# Ranking nanobody variants against a Roadblock/LAMTOR2 protein

The target is a Roadblock/LAMTOR2 domain-containing protein from *Tenacibaculum*.

Target sequence: MNLEELYVNTKSRALLLINKEGLIVESYSGTDGDYTNEFSAVTKVVINMLDSFFTEVLMIDPLDEIIIKTKIHHFFIKKCDAEHVLCVISDKGVNTSLINLSLKKYLKEVK

Starting nanobody: QVQLQESGGGLVQPGSSLRLSCAASGFNFSKNEMHWVRQAPGKGPEWVSSIRKDGSEKNYATSVKGRFSISRDNPSKTLYLQMNSLRPEDSAVYYCAAGGVEYGGLLYDAETKRGQGTQVTVSS

The predicted pose of the binder on its target:
Amino acid sequence: MNLEELYVNTKSRALLLINKEGLIVESYSGTDGDYTNEFSAVTKVVINMLDSFFTEVLMIDPLDEIIIKTKIHHFFIKKCDAEHVLCVISDKGVNTSLINLSLKKYLKEVK
Amino acid sequence: QVQLQESGGGLVQPGSSLRLSCAASGFNFSKNEMHWVRQAPGKGPEWVSSIRKDGSEKNYATSVKGRFSISRDNPSKTLYLQMNSLRPEDSAVYYCAAGGVEYGGLLYDAETKRGQGTQVTVSS
């Protein structure tokens, strides 16, 4: 399963592959003016802040994934490897368990 | 790796124009928003302008709106800033940045490295 198939299978509004500098490597979106740049920048800032808090202040496990729910959107943020993060942006009605399962399946299959 | 190289600065008189360029490499330029940031001696960095990946939306700091124009050429991976009606308060080192988000007059781009910048000096 490639990244485009993951975008289709999750029925997501947008899917972003983001590198460690917070830059978009690849993206899929269903609409113009989708604000993917804003999402990628915020995703990287949030990951960096939380990862530093857990590892440097609390001295425990590094961050693995974040789920953010707003009034009408869900954001699924998952570390793929040392260099990349996936962000899946979905509407409220999309099954979060389906998205989580699809993400886990994708990450295992890219081996 | 991400590389950004600013150019086009100089010493000019008030009311003059300058065009800054930023050559970019090492990342997917056409997928990422680009920004200009400036820093005057003894002051913190100030966000100047942003442009969407396709050039469809451009934003400017209040202090430069109407005088500066941002543009990009995605095939050549080049970002531009046309600066007209320059004032002494525009004197600063100008940097381009890839990715990030502007809020409150600051650019939050936690991992994006800037180039060395290009000096703009406006004096009579």

The site spans a loop and strand from Glu21 to Val25, loop residues Asp34 and Tyr35, and helical residues Thr36, Asn37, Glu38, Ala41, Lys44 and Val45.

All structures and outcomes here are computed, so rankings reflect predictions rather than measured affinities. Each candidate adds mutations to the parent, the best nanobody so far. Numbering is sequential along each chain, and residues belong to the nanobody unless marked as the target's.

## 1. Positions 99 and 108

In CDR3, Gly99 grazes target Leu23 and Asn37, while Tyr108 has no stable contact. What follows from mutating glycine 99 to serine and tyrosine 108 to threonine?

Result: The candidate ranks far worse, with no reliable binding pose. Position 99 may lack room for a side chain, though either mutation could be responsible.

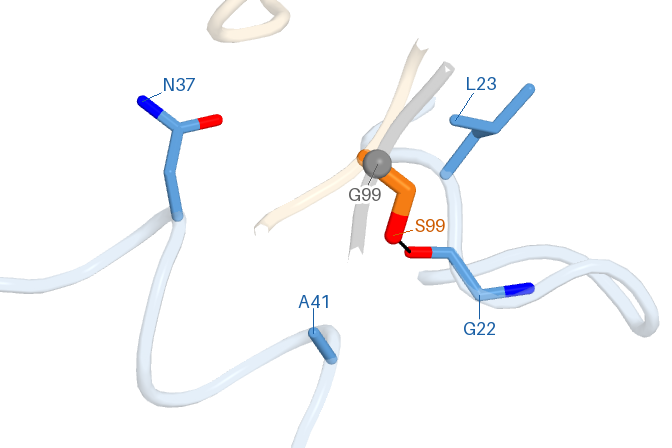
Glycine 99 to serine is shown near target Leu23 and Asn37, with the old residue gray, the new orange and the target blue. These views use one predicted model apiece and draw its polar contacts as dashes; the discussion ignores those that don't recur across predictions.

## 2. Positions 32 and 53

Asn32 in CDR1 rests against target Leu23 and Ile24, hydrogen-bonding to the latter's backbone. Lys53 in CDR2 skims target Ser27 and Thr36. How do asparagine 32 to threonine and lysine 53 to histidine fare?

Result: They are expected to reduce affinity sharply, and no dependable complex emerges. Shorter, branched threonine may miss the backbone bond.

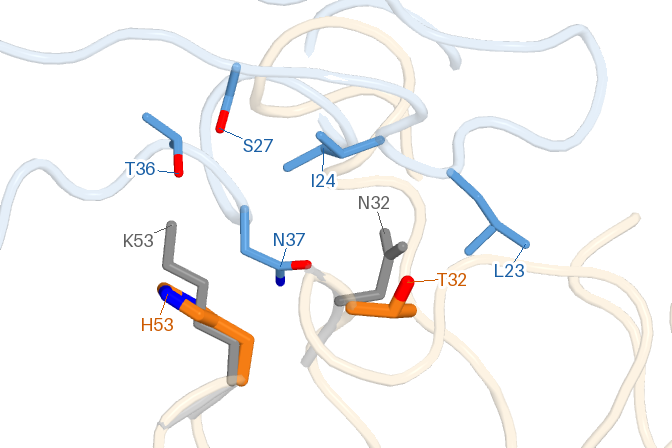
Asparagine 32 to threonine and lysine 53 to histidine are overlaid on the parent's pose near target Ile24 and Thr36.

## 3. Positions 33 and 112

Glu33 in CDR1 hydrogen-bonds to target Asn37 through backbone and side chain, near the like-charged target Glu38. Thr112 in CDR3 has no steady partner. What about glutamate 33 to serine with threonine 112 to asparagine?

Result: The pair ranks far worse and cannot be placed confidently. Serine may be too small to replace glutamate's contacts.

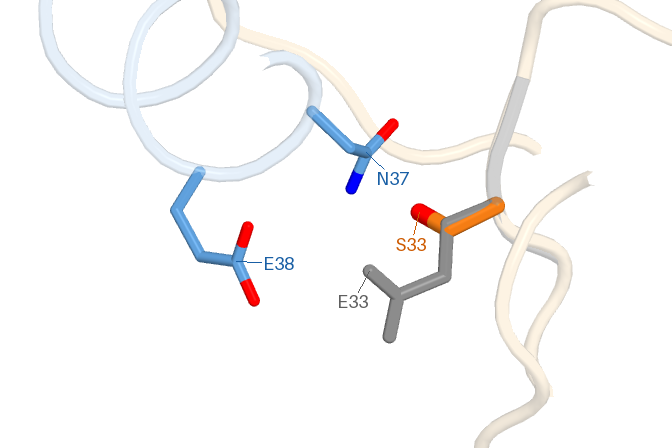
Glutamate 33 to serine is overlaid on the parent's pose beside target Asn37 and Glu38.

## 4. Positions 33 and 53

Glu33 engages target Asn37, and Lys53 lies at the interface's edge. What comes of glutamate 33 to asparagine and lysine 53 to histidine?

Result: This candidate ranks better and becomes the parent. Asn33 keeps the packing and backbone bond with target Asn37, which His53 brushes and Lys31's backbone now bonds to. Lys113 gains target Glu21 and Leu23, while Glu111 leaves target Lys44. Asparagine plausibly relieves charge repulsion while filling more space than serine, but histidine may contribute too.

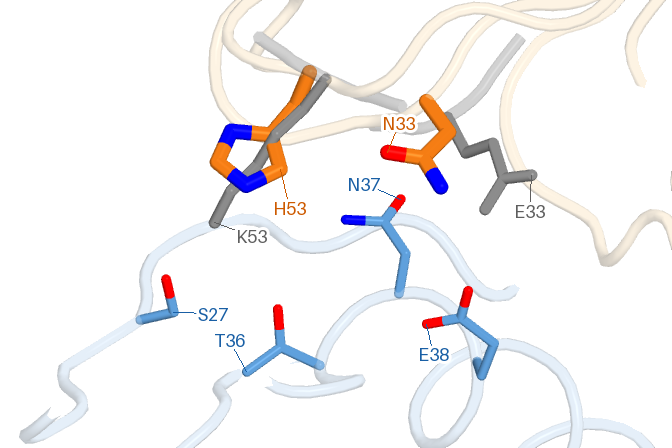
Glutamate 33 to asparagine and lysine 53 to histidine appear with target Thr36, Asn37 and Glu38.

## 5. Positions 28 and 52

Asn28 in CDR1 hydrogen-bonds to the backbone of target Val25, and Arg52 in CDR2 grazes target Gly33 and Asp34. Where does asparagine 28 to leucine with arginine 52 to lysine rank?

Result: It ranks worse. Leu28 lies against target Val25 and Glu26 and forms a backbone bond with target Ile24. Lys52 finds no steady partner, and Lys31 and Lys113 lose hydrogen bonds. Leucine's packing may not repay the missing amide.

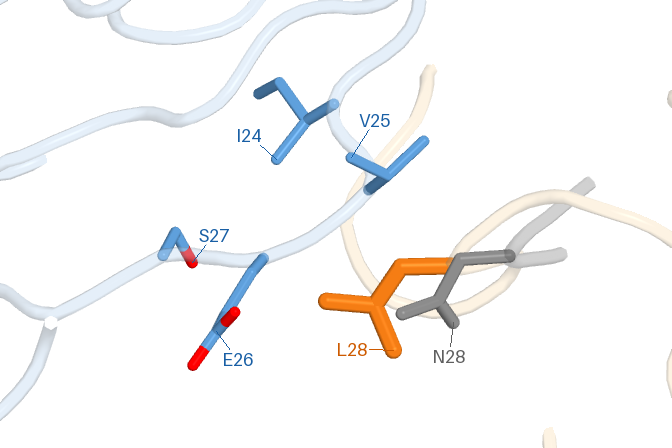
Asparagine 28 to leucine is shown beside target Ile24, Val25 and Glu26.

## 6. Positions 32 and 109

Asn32 bonds to target Ile24, while Asp109 in CDR3 forms a salt bridge with target Lys44. What do asparagine 32 to threonine and aspartate 109 to glutamate do?

Result: Predicted affinity drops steeply, leaving the pose uncertain. Glutamate preserves the charge, so suspicion falls mainly on threonine.

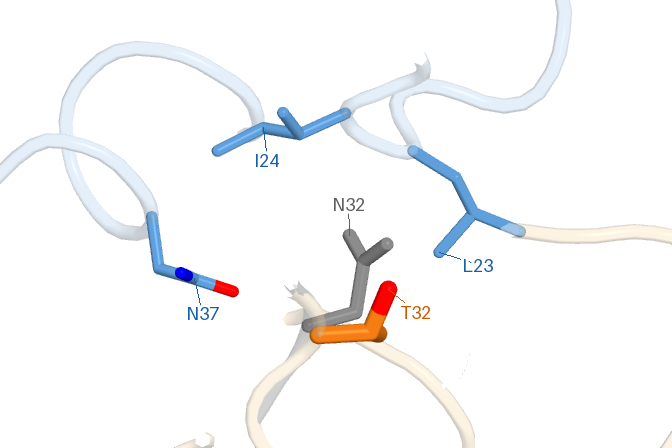
Asparagine 32 to threonine is overlaid on the parent's pose near target Leu23 and Ile24.

## 7. Positions 32 and 33

These neighbors contact target Leu23, Ile24 and Asn37. How does the interface respond to asparagine 32 to phenylalanine and asparagine 33 to glutamine?

Result: The candidate ranks far worse, without a trustworthy pose. Phenylalanine cannot supply the side-chain hydrogen bond, and both larger residues may crowd the site.

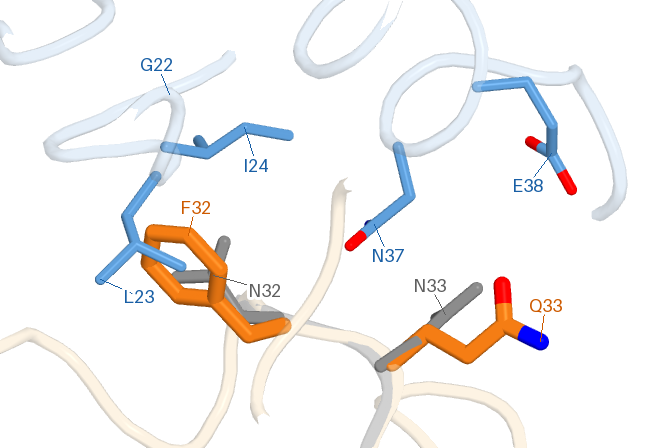
Asparagine 32 to phenylalanine and asparagine 33 to glutamine are overlaid on the parent's pose near target Ile24 and Asn37.

## 8. Positions 101 and 113

In CDR3, Val101 touches target Glu38. Lys113 contacts target Glu21 and Leu23, near the like-charged target Lys44. What is the effect of valine 101 to lysine and lysine 113 to leucine?

Result: The ranking is essentially unchanged, and the parent stays. Lys101 forms a salt bridge with target Glu38, and Leu113 meets target Leu23. Losing the bond to target Glu21 and Asp109's packing may offset any gain.

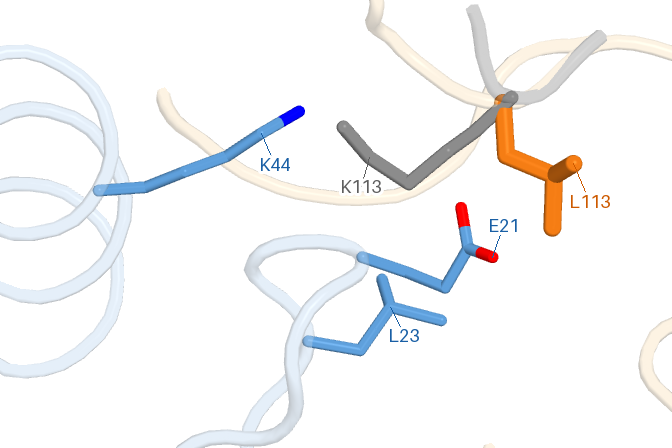
Lysine 113 to leucine appears with target Glu21, Leu23 and Lys44.

## 9. Positions 27 and 33

Phe27 in CDR1 leans on target Leu23, and Asn33 on target Asn37. How do phenylalanine 27 to valine and asparagine 33 to threonine compare?

Result: They rank far worse, yielding no convincing complex. Valine may fall short of the leucine, or branched threonine may fit poorly.

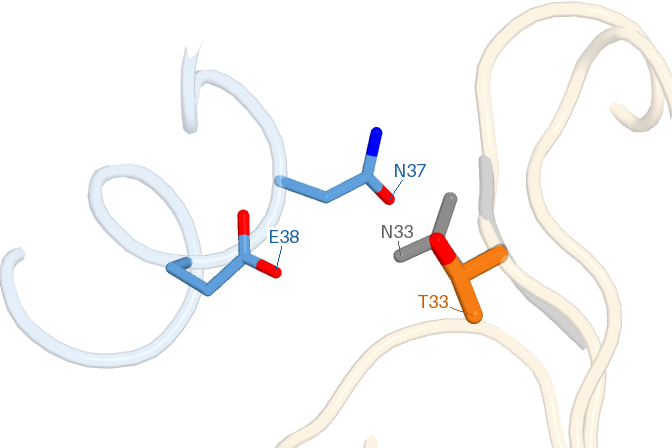
Asparagine 33 to threonine is overlaid on the parent's pose beside target Asn37 and Glu38.

## 10. Positions 28 and 32

Asn28 and Asn32 bond to the backbone of target Val25 and Ile24, respectively. What happens with asparagine 28 to leucine and asparagine 32 to threonine?

Result: The pair is expected to reduce affinity. Leu28 packs along target Ile24 to Glu26, but Thr32 only skims target Leu23 and Asn37, and Lys31 loses contacts. The missing amide bonds probably matter. The contacts do not establish why a pose survives here, unlike in earlier Thr32 candidates.

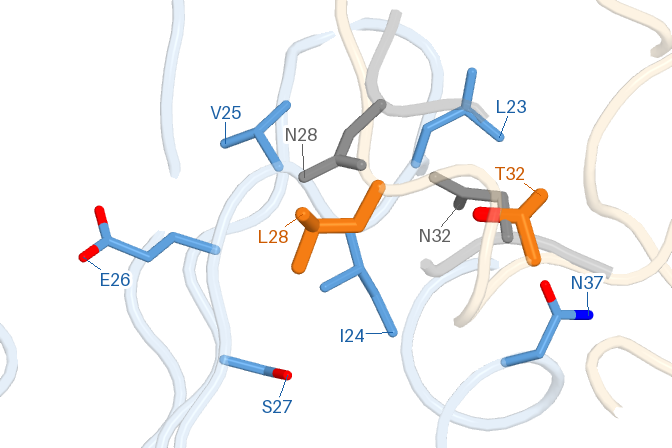
Asparagine 28 to leucine and asparagine 32 to threonine appear along target Leu23 to Ser27.

## 11. Positions 27 and 28

Phe27 covers target Leu23, and Asn28 bonds to target Val25. What follows from phenylalanine 27 to arginine and asparagine 28 to tyrosine?

Result: The candidate ranks far worse, and its placement is unresolved. Putting charge against leucine while removing a bonding amide probably suits this surface poorly.

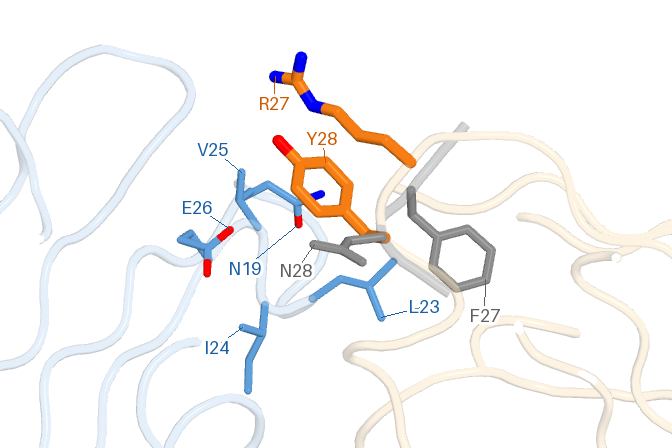
Phenylalanine 27 to arginine and asparagine 28 to tyrosine are overlaid on the parent's pose near target Leu23 and Val25.

## 12. Positions 31 and 111

Lys31 in CDR1 touches target Ile24, forms a salt bridge with target Glu26, and hydrogen-bonds to target Ser27 and Asn37. Glu111 in CDR3 has no stable contact. How do lysine 31 to alanine and glutamate 111 to tyrosine fare?

Result: They are expected to enhance affinity, and both carry forward. Ala31 retains the packing against target Ile24 and the backbone bond to target Asn37. Tyr111 has no steady partner and Lys113 loses its contacts, so the gain is not readily explained, though less repulsion between Lys113 and target Lys44 may help.

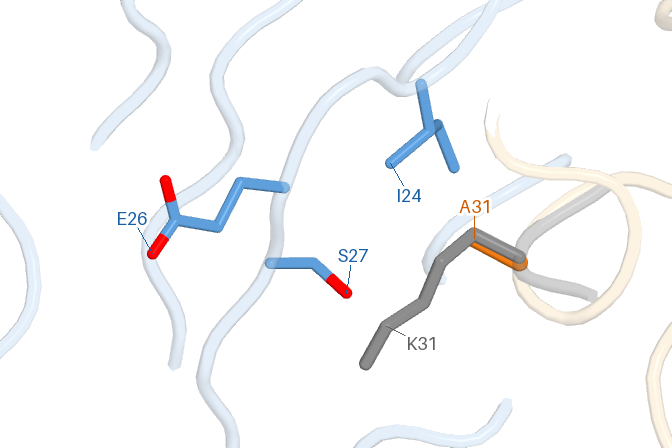
Lysine 31 to alanine is shown with target Ile24, Glu26 and Ser27.

## 13. Positions 52 and 100

Arg52 now bonds to the backbone of target Asp34, and Gly100 in CDR3 brushes target Asn37 and Ala41. What about arginine 52 to lysine with glycine 100 to isoleucine?

Result: This ranks worse. Lys52 touches target Asp34 without the bond, Ile100 meets target Ala41, and Val101 leaves target Glu38. Lysine may lack arginine's reach, or added bulk may shift CDR3.

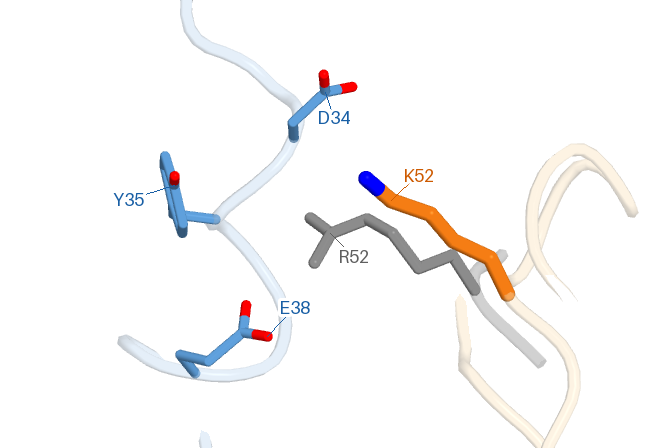
Arginine 52 to lysine appears near target Asp34, Tyr35 and Glu38.

## 14. Positions 32 and 108

Asn32 still sits against target Leu23 and Ile24, while Tyr108 has no lasting contact. Where does asparagine 32 to tyrosine with tyrosine 108 to leucine rank?

Result: It ranks far worse, with no reliable pose. Like phenylalanine, tyrosine is probably too bulky to replace the compact amide.

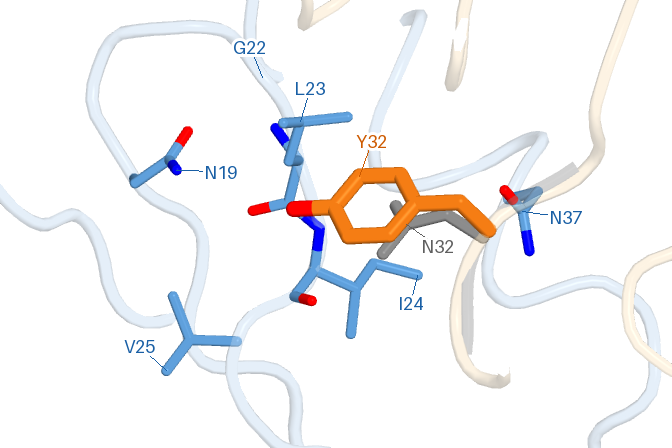
Asparagine 32 to tyrosine is overlaid on the parent's pose near target Leu23, Ile24 and Asn37.

## 15. Positions 31 and 33

Ala31 touches target Ile24. Both its backbone and Asn33's bond to target Asn37, as does Asn33's side chain in this parent. What do alanine 31 to glutamine and asparagine 33 to serine do?

Result: A large reduction in affinity is expected. Gln31 bonds to target Ser27 instead of target Asn37, and Ser33 keeps its packing and backbone bond but makes no side-chain bond. These losses may outweigh His53's new bond to target Asn37.

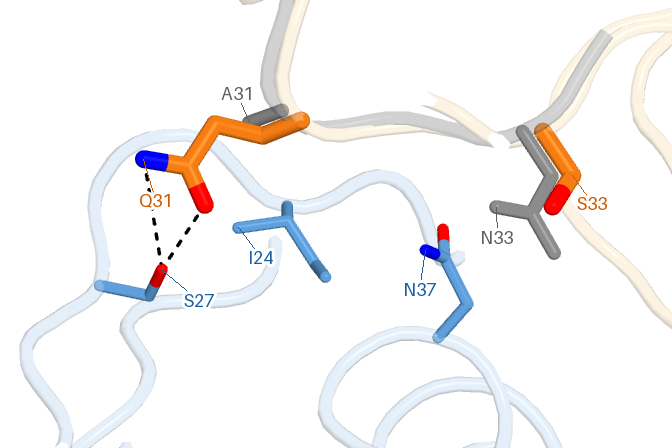
Alanine 31 to glutamine and asparagine 33 to serine appear with target Ile24, Ser27 and Asn37.

## 16. Positions 109 and 112

Asp109 forms a salt bridge with target Lys44, and Thr112 has no steady partner. What comes of aspartate 109 to glycine and threonine 112 to glycine?

Result: The candidate ranks better and replaces the parent. Gly109 only grazes the target, but Ala110's backbone gains a hydrogen bond to target Lys44. Either glycine may let CDR3 settle more comfortably against the helix.

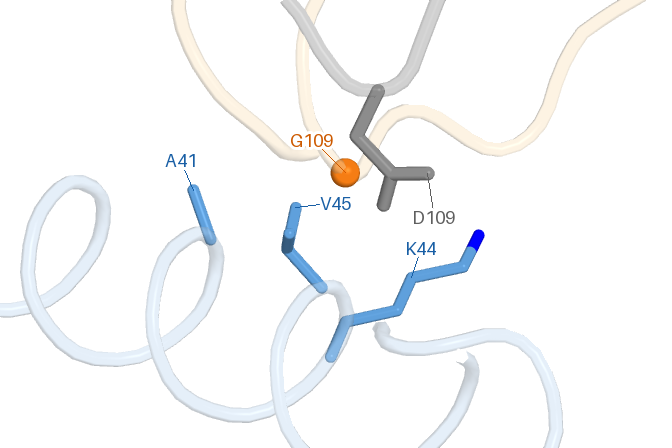
Aspartate 109 to glycine is shown near target Ala41, Lys44 and Val45.

## What the target favors

Candidate 16 is the overall best, ranking far better than the start with a confidently predicted interface. It carries Ala31, Asn33, His53, Gly109, Tyr111 and Gly112.

Final sequence: QVQLQESGGGLVQPGSSLRLSCAASGFNFSANNMHWVRQAPGKGPEWVSSIRHDGSEKNYATSVKGRFSISRDNPSKTLYLQMNSLRPEDSAVYYCAAGGVEYGGLLYGAYGKRGQGTQVTVSS

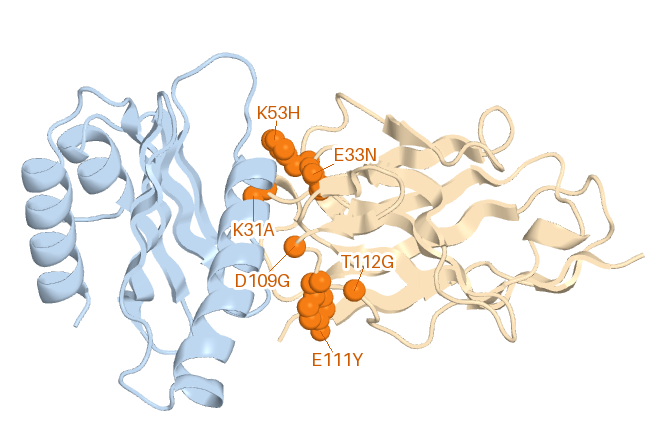
The final complex shows the target pale blue, the nanobody pale orange and the mutated side chains as orange spheres.

The predictions favor hydrophobic cover for target Leu23, supplied by Phe27, framework Val2 and, in the final model, Tyr111. They favor compact amides at 28 and 32 for bonding to the target's backbone, and asparagine at 33 against target Asn37. Small Ala31 suffices alongside them. Arg52 and His53 hydrogen-bond to target Asp34, Val101 rests on the helix, and a flexible CDR3 offers its backbone to target Lys44.

Because mutations came in pairs, individual preferences remain inferences. The predictions discourage threonine or aromatics at 32; serine, threonine or glutamine at 33; replacing Phe27, Asn28 or Arg52; and enlarging Gly99 or Gly100.